# Tuning an antibody against a phage head-tail connector protein

The target was a phage head-tail connector protein from Bacillaceae, and the binder was an antibody Fv, numbered here sequentially along each chain. All structures and binding outcomes were computed, and none was measured.

Target sequence: MPITTVVNVKAVIGSKYKDDRIIALIPMVENDIRSYCNDSFAEGIPEEYELNAIKMIQFHLENKAGLTNEGLSRHSVGYSTEYPKSITRGLKRKLVW

Starting design: VH: QVQLVQSGAEVKKPGSSVKVSCKASGGNFEDFIISWVRQAPGQGLEWMGWILPGENAANYAQKFQGRVIITADESSNTAYMELNSLKSEDTAVYYCAKKKDDDDDDDDGDFDGALDIWGQGTMVTVSS VL: DIVLTQTPLSLPVSLGDQASISCRSSQSVVDKYGYTYLHWYLQKPGQSPKLLIYKDSNRASGVPDRFSGSGSGTDFTLKISRVEAEDLGVYFCSQVDDPLEYTFGAGTKLELK

In silico complex, binder last:
């Protein structure tokens, strides 16, 4: 079950982006949340993180030009996007001992 | 008309890697979702992953996570699929395919997901 | 994960026969993420798969009206009213689950008796 939907994303950030762009970003931001929290969320990502996911999607849609110019994809180096703290606020990190 | 043209057949040894290309013509490549699907001889279709070049966003089937890398080059309108640590079980025809555009832009974001344009396929043979 | 079960796996026919191919989904996806549609592909010998039916029942461009798709939920059917030689090949059903994860049935081979 995805953390959000195209409908919910558009309700928050408007309808100026193509649905396919939003759809493609959903699994990416889910993986970013899992990495940030250090938790696989095998039972699904908590619903309270939906707004964090939507803001992450908005960040990508509004900032894609800078990422394209680096010559590396976010997926090709295996590193998560570094988000502003205003977007990651409320995500709880799971410590591994 | 959108067309997808793939690179030629390859023969590989176990343990090596292969990188198959898929060049698009027509349409706006940056907006395509390009899937990679393989078919072992005499077998069915197996989805490997997709990429949306404009967002540099990729997603992979769990079976291939860690072995497959899907990339795109917008300047050449070309998507790539790289499969690492090849085994004889990876002998297959590898297809790229484009997701069909939605018929309606003002709807709910339904997952219709049909693959309407397919490349011609690339045979990859893994043998000692 | 969705599992698609196609029956039969092989369907011998004579030209002019009516043919019917079934695809059963292991689960029905409805509600807040929308309905998960079923698609049909035909792979003729030596060719790439081609989209035949999308969103359960819509014929792709250039597909003759002797092909029809029906069903909903978990049970889907592809029918060919009069089989022609160009219809021979392997038929695959497919569904896409969240988010854009593809599943294919094992295929049904339509072949001459």
């Amino acid at each position: 079950m995805p953390i959000t939907t195209v409908v919910n994303v558009k309700a928050v950030i408007g309808s100026k982006y193509k649905d396919d762009r939003i759809i493609a970003l959903i699994p990416m931001v889910e993986n970013d949340i899992r990495s940030y929290c250090n938790d696989s969320f095998a039972e699904g990502i908590p619903e309270e993180y939906e707004l964090n996911a939507i803001k992450m999607i908005q960040f990508h849609l509004e900032n894609k030009a800078g990422l394209t110019n680096e010559g590396l994809s976010r997926h090709s180096v295996g590193y998560s996007t570094e988000y502003p703290k205003s977007i990651t606020r409320g995500l709880k990190r799971k410590l591994v001992w | 008309q959108v067309q997808l043209v793939q690179s030629g057949a390859e023969v590989k040894k176990p343990g090596s890697s292969v990188k198959v290309s898929c060049k698009a013509s027509g349409g706006n490549f940056e907006d395509f979702i390009i899937s990679w699907v393989r078919q072992a001889p005499g077998q069915g279709l197996e989805w490997m992953g997709w990429i949306l070049p404009g967002e540099n966003a990729a997603n992979y089937a769990q079976k291939f996570q860690g072995r497959v890398i899907i990339t795109a080059d917008e300047s050449s309108n070309t998507a790539y699929m790289e499969l690492n640590s090849l085994k004889s079980e990876d002998t297959a025809v590898y297809y790229c395919a484009k997701k069909k555009d939605d018929d309606d832009d003002d709807d709910d974001g339904d997952f219709d997901g049909a693959l309407d344009i397919w490349g011609q396929g690339t045979m990859v043979t893994v043998s000692s | 994960d969705i599992v698609l079960t196609q029956t039969p796996l092989s369907l011998p026919v004579s030209l002019g026969d009516q043919a019917s191919i079934s695809c059963r989904s292991s689960q029905s996806v409805v509600d807040k993420y929308g309905y998960t549609y079923l698609h049909w592909y035909l792979q003729k010998p030596g060719q790439s798969p081609k989209l035949l039916i999308y969103k359960d029942s819509n014929r792709a461009s250039g597909v003759p009206d002797r092909f029809s798709g029906s069903g909903s939920g978990t049970d889907f059917t592809l029918k060919i009213s009069r089989v022609e030689a160009e219809d021979l090949g392997v038929y695959f059903c497919s569904q896409v689950d969240d988010p854009l994860e593809y599943t294919f049935g094992a295929g049904t081979k339509l072949e001459l008796k």

The antibody sat mainly on a helical stretch of the target. Heavy-chain Trp50 and Leu52 covered target Ala24, while heavy-chain Phe111 and light-chain Leu100 met target Ile23. Salt bridges linked heavy-chain Lys99 to target Asp20, heavy-chain Asp31 to target Lys18 and Arg21, and heavy-chain Glu55 to target Arg21. This design was the first reference, the standing best against which a mutant was judged.

## Mutant 1

Heavy-chain Phe111→Tyr yielded a binder predicted to grip the target more firmly than the reference. The ring in CDR-H3 still rested on target Ile23, and heavy-chain Glu74 gained a salt bridge to target Lys64. The added hydroxyl had no evident partner, leaving the gain without a clear local explanation. The change was kept.

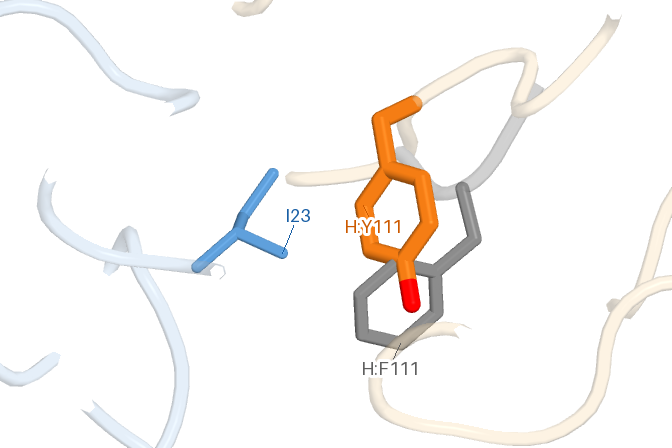
Heavy-chain Phe111→Tyr beside target Ile23, with the old side chain gray, the new one orange and the target blue. These views use one predicted model apiece and draw its polar contacts as dashes; a bond that most other predictions lack is treated as absent in the text.

## Mutant 2

The predicted affinity of heavy-chain Leu52→Phe/light-chain Lys32→Tyr fell sharply. Phe52 kept target Arg21 and Ala24 but lost Asp20, and Tyr32 traded contact with target Met1 for a graze of Thr5. The salt bridges from heavy-chain Asp31 to target Arg21 and heavy-chain Glu74 to target Lys64 also disappeared. Either larger ring may have disturbed the fit.

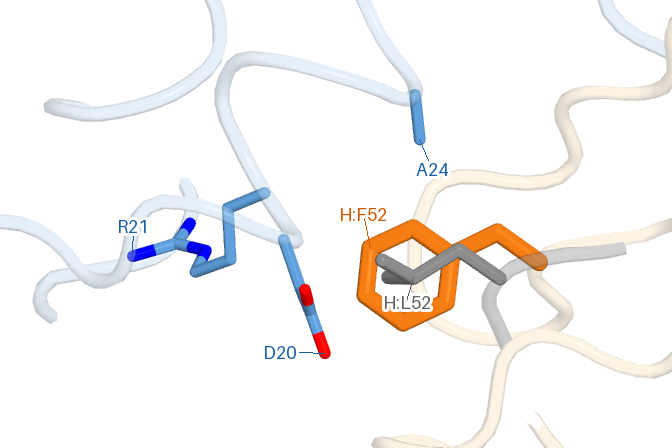
Heavy-chain Leu52→Phe with target Asp20, Arg21 and Ala24.

## Mutant 3

With heavy-chain Asn28→Met/Lys99→Arg, modelled association was strongly disfavored relative to the reference. No reliable binding arrangement emerged. Asn28 had only brushed target Lys18, whereas Lys99 had paired with target Asp20. Arginine retains the charge, but its broader tip may not have fitted; the two changes were not separated.

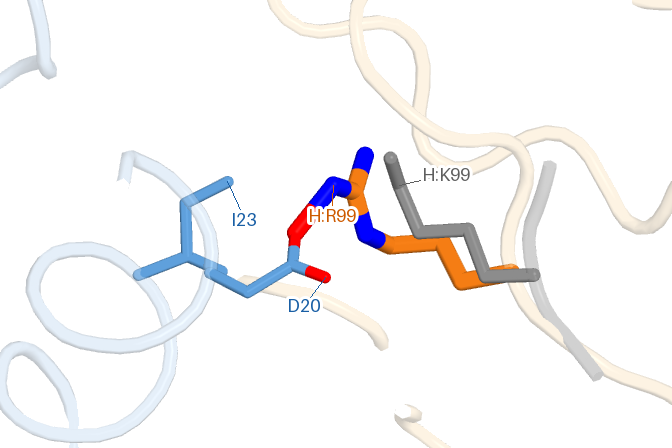
Heavy-chain Lys99→Arg near target Asp20 and Ile23.

## Mutant 4

Following heavy-chain Glu55→Tyr/Asp102→Pro/light-chain Pro99→Gln, computed affinity increased, and this mutant became the reference.

The antibody shifted. Tyr55 in CDR-H2 gave up the salt bridge to target Arg21 and lay against Leu25, His60, Leu61 and Lys64, a largely nonpolar patch suited to an aromatic ring. Pro102 made no lasting contact but removed a negative charge near target Asp19. Gln99 moved from target Ile26 and Pro27 to Pro2. Heavy-chain Asp31 exchanged its salt bridges for a backbone hydrogen bond with target Arg21. Broader packing and reduced repulsion could both have helped.

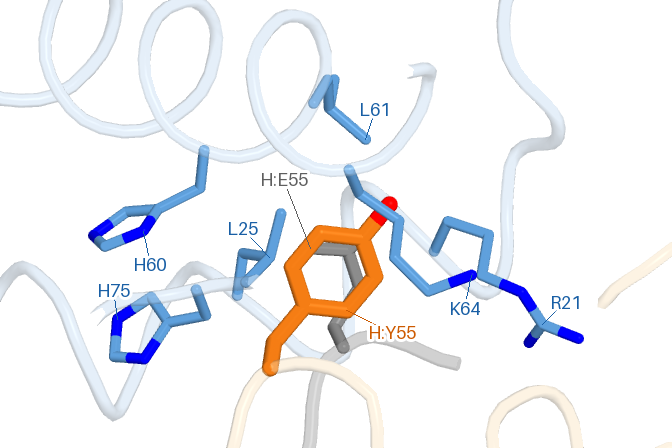
Heavy-chain Glu55→Tyr among target Arg21, Leu25, His60, Leu61 and Lys64.

## Mutant 5

Heavy-chain Leu52→Val/light-chain Leu100→Asn produced a binder expected to hold the target far less firmly. Its placement was uncertain. Leu52 had covered target Arg21 and Ala24, and Leu100 had covered Asp20 and Ile23. Shortening one and making the other polar probably weakened this central packing.

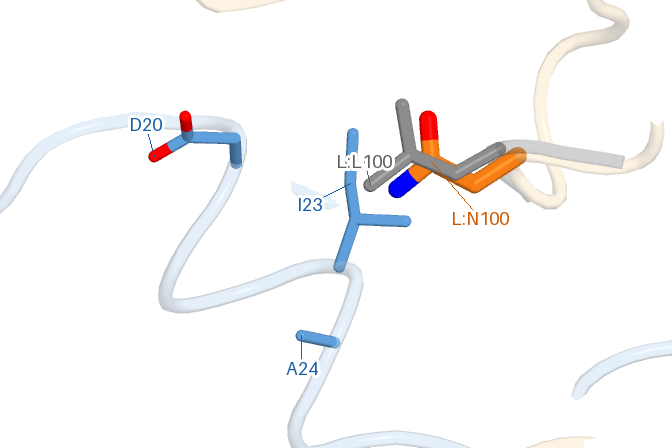
Light-chain Leu100→Asn laid onto the earlier pose, with target Asp20, Ile23 and Ala24.

## Mutant 6

The light-chain Asp98→Glu/Leu100→Met mutant's predicted affinity rose, and both changes were carried forward. Glu98, like the aspartate, only skimmed target Ile23. Met100 in CDR-L3 retained target Asp20 and Ile23 and also reached Ala24, plausibly because its flexible, unbranched side chain followed the helix more closely. Heavy-chain Asp107 and Asp108 gained backbone hydrogen bonds with target Lys18 and Asp19, respectively.

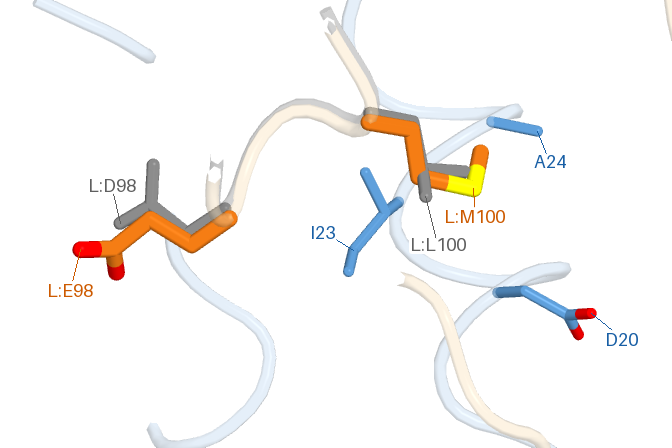
Light-chain Leu100→Met and Asp98→Glu with target Asp20, Ile23 and Ala24.

## Mutant 7

For the binder carrying light-chain Met100→His, computed association was much less favorable than for the reference. The complex could not be modelled with confidence. A rigid, polar ring apparently could not replace methionine against target Asp20, Ile23 and Ala24.

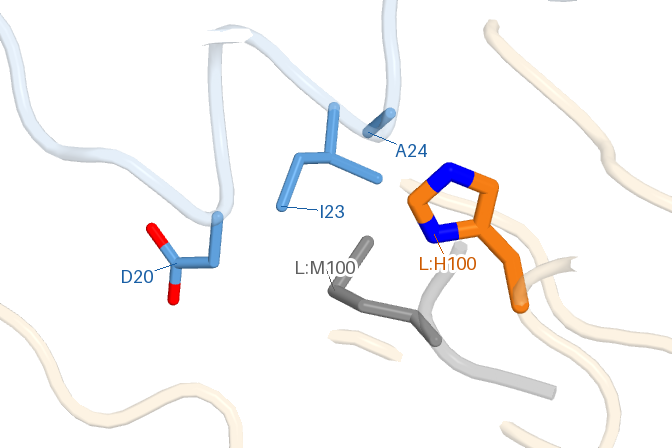
Light-chain Met100→His overlaid on the earlier pose, near target Asp20, Ile23 and Ala24.

## Mutant 8

After heavy-chain Ile33→Tyr/Asp110→His/light-chain Tyr37→Phe, predicted affinity dropped steeply. No dependable complex was found. Ile33 had pressed against target Asp20, Asp110 had just grazed it, and Tyr37 had lacked steady contact. Crowding near Asp20 was one possible cause.

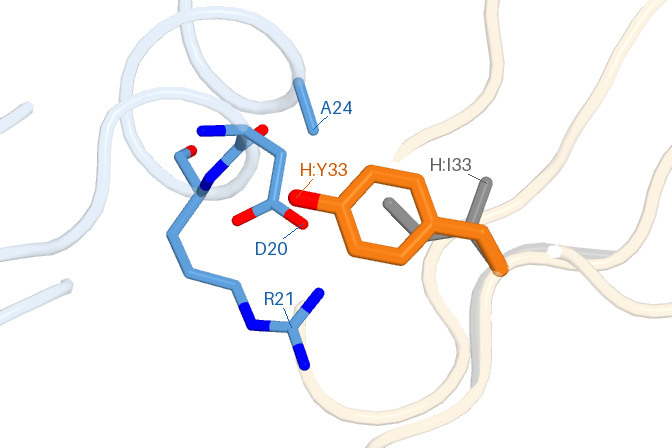
Heavy-chain Ile33→Tyr placed on the earlier pose, with target Asp20, Arg21 and Ala24.

## Mutant 9

Heavy-chain Ile33→Tyr alone gave a binder with a far weaker predicted grip. The docking was again uncertain, so this change could by itself account for the previous result. The space between CDR-H1 and target Asp20 seemed too tight for tyrosine.

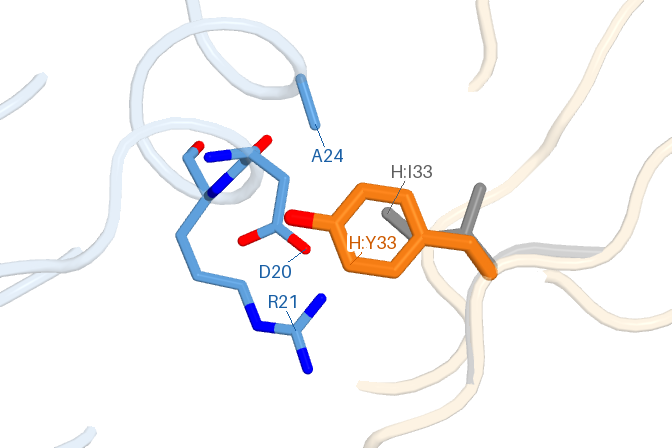
Heavy-chain Ile33→Tyr superimposed on the earlier pose, beside target Asp20, Arg21 and Ala24.

## Mutant 10

The heavy-chain Leu52→Phe mutant's modelled affinity decreased. Phenylalanine touched target Arg21 and Ala24 just as leucine had, so the contacts did not explain the loss. The flat ring may have matched the helix surface less well.

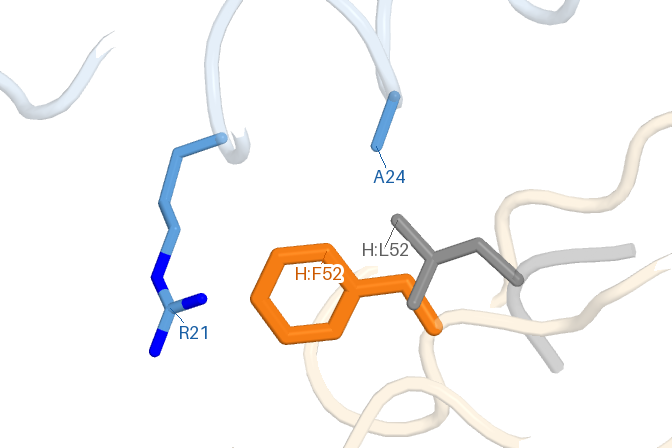
Heavy-chain Leu52→Phe against target Arg21 and Ala24.

## Mutant 11

With heavy-chain Gly54→Ser/Asp108→Asn/light-chain Glu98→Met, predicted association was about on par with the reference, which stayed in place. Ser54 made fuller contact with target Lys64, and Met98 reached target Val6. Neutral Asn108 escaped repulsion from target Asp19 but lost the backbone hydrogen bond there and the salt bridge to target Lys10. These gains and losses may have cancelled.

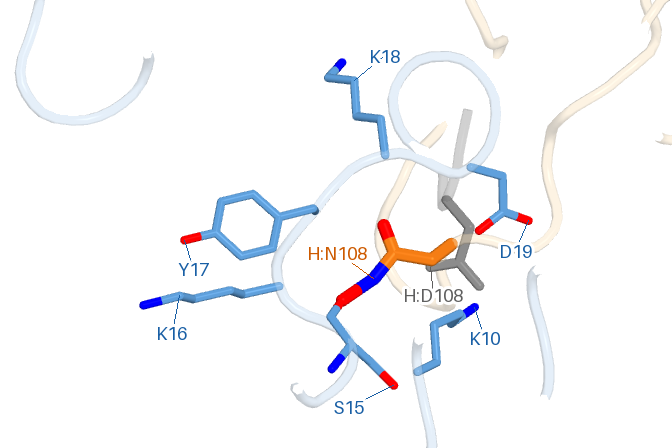
Heavy-chain Asp108→Asn near target Lys10, Lys18 and Asp19.

## Mutant 12

Following heavy-chain Asp31→Glu/Gly54→Asp, expected affinity declined greatly. Glu31 kept the backbone hydrogen bond with target Arg21, while Asp54 formed a salt bridge to Arg21 and leaned on target Lys64. However, the antibody moved, heavy-chain Glu30 lost its salt bridge to Lys64, and heavy-chain Asp107 and Asp108 lost their backbone hydrogen bonds. The new charge pair apparently did not repay the disruption.

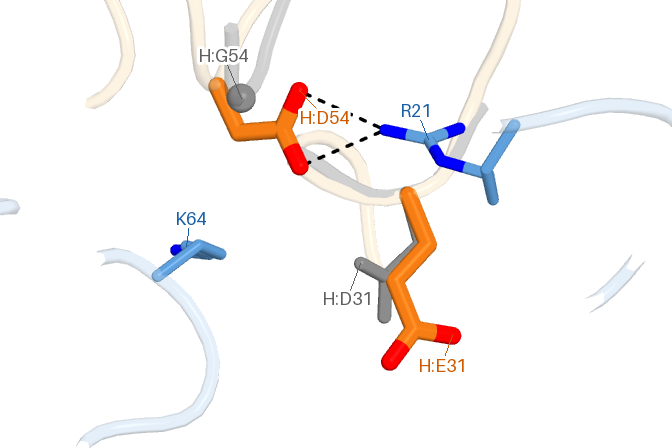
Heavy-chain Gly54→Asp and Asp31→Glu with target Arg21 and Lys64.

## Mutant 13

Heavy-chain Glu30→Val/Leu52→Asn/Asp108→Leu yielded a binder predicted to grip much more loosely. No trustworthy pose resulted. The changes removed the acidic partners of target Lys64 and Lys10 and put a polar group where leucine had covered target Ala24. Any of these could have contributed.

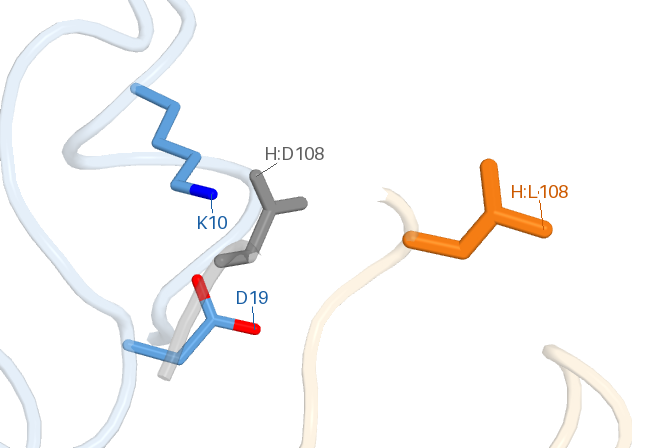
Heavy-chain Asp108→Leu laid onto the earlier pose, near target Lys10 and Asp19.

## Mutant 14

The computed affinity of heavy-chain Glu30→Asn/Tyr55→Asp/light-chain Glu98→Asp was far lower. The binding geometry was unresolved. Asn30 lacked the charge to pair with target Lys64, and a short aspartate was unlikely to replace Tyr55 over target Leu25 and Leu61. Position 98 had hardly engaged the target.

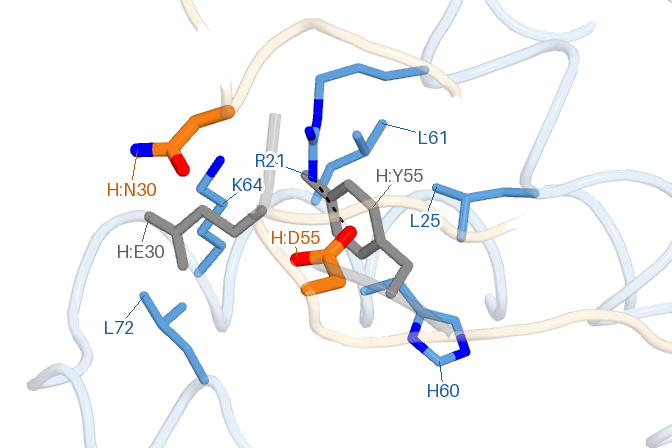
Heavy-chain Tyr55→Asp and Glu30→Asn with target Leu25, His60, Leu61 and Lys64.

## Mutant 15

For heavy-chain Gly54→Ile/Tyr55→Phe/light-chain Met100→Asp, modelled association was heavily disfavored. The antibody found no convincing position. Ile54 added bulk near target Lys64, Phe55 kept the ring but dropped its hydroxyl, and Asp100 put negative charge where methionine had met target Asp20 and Ile23. That charge was a plausible culprit, though it was not tested alone.

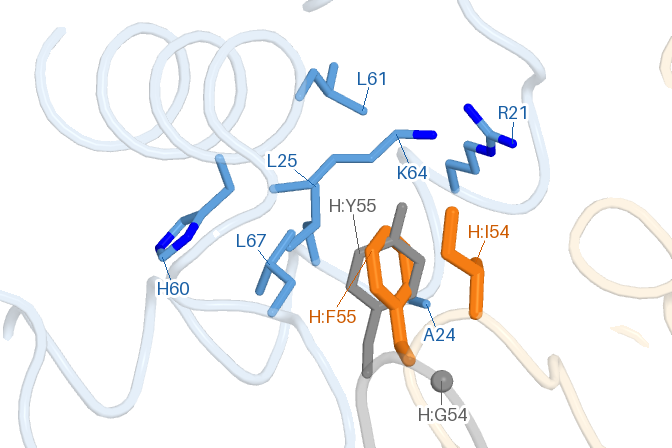
Heavy-chain Tyr55→Phe and Gly54→Ile with target Leu25, His60, Leu61 and Lys64.

## Mutant 16

After heavy-chain Tyr55→Glu/Asn56→Gly/Tyr111→Phe, predicted affinity decreased markedly. Glu55 retained target Leu25 and hydrogen-bonded to His60 but lost Leu61 and Lys64. Gly56 gave up a faint contact with target Met28, and Phe111 kept target Asp20 but lost Ile23. Heavy-chain Asp107 and Asp108 also lost their bonds to the target. Reduced packing at both aromatic positions probably contributed.

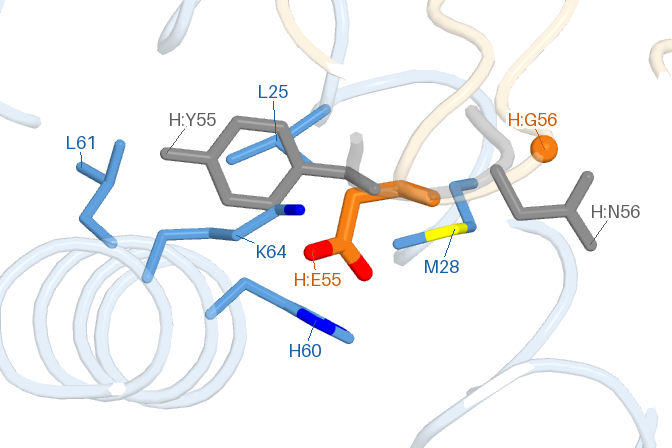
Heavy-chain Tyr55→Glu and Asn56→Gly near target Leu25, Met28, His60, Leu61 and Lys64.

## The final design

Mutant 6 was the best overall, with a confidently modelled interface and far stronger predicted binding than the start. It carried heavy-chain Glu55→Tyr/Asp102→Pro/Phe111→Tyr and light-chain Asp98→Glu/Pro99→Gln/Leu100→Met.

Final sequence: VH: QVQLVQSGAEVKKPGSSVKVSCKASGGNFEDFIISWVRQAPGQGLEWMGWILPGYNAANYAQKFQGRVIITADESSNTAYMELNSLKSEDTAVYYCAKKKDPDDDDDDGDYDGALDIWGQGTMVTVSS VL: DIVLTQTPLSLPVSLGDQASISCRSSQSVVDKYGYTYLHWYLQKPGQSPKLLIYKDSNRASGVPDRFSGSGSGTDFTLKISRVEAEDLGVYFCSQVDEQMEYTFGAGTKLELK

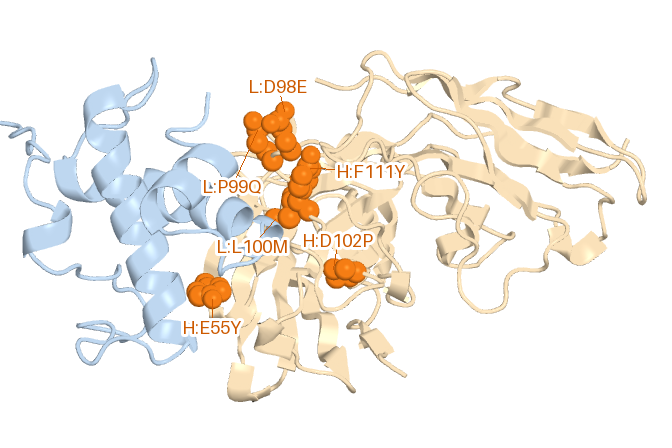
The final complex, with the target pale blue, the binder pale orange and side chains differing from the start as orange spheres.

## What this target wants

The predictions favored close packing around target Asp20, Ile23 and Ala24, using a flexible nonpolar residue at light-chain 100, tyrosine at heavy-chain 111, and medium-sized aliphatic residues at heavy-chain 33 and 52. They also favored tyrosine at heavy-chain 55, spanning target Leu25, His60, Leu61 and Lys64, although that change was never isolated.

In the preferred model, heavy-chain Lys99 paired with target Asp20 and heavy-chain Glu30 with target Lys64. Heavy-chain Asp108 paired with target Lys10, but its charge could be removed alongside other changes with little predicted effect.

The clearest things to avoid were tyrosine at heavy-chain 33, phenylalanine at heavy-chain 52 and histidine at light-chain 100. Combined changes also argued against other polar residues in that central patch, acids at heavy-chain 55, and new salt bridges that came at the expense of the existing fit.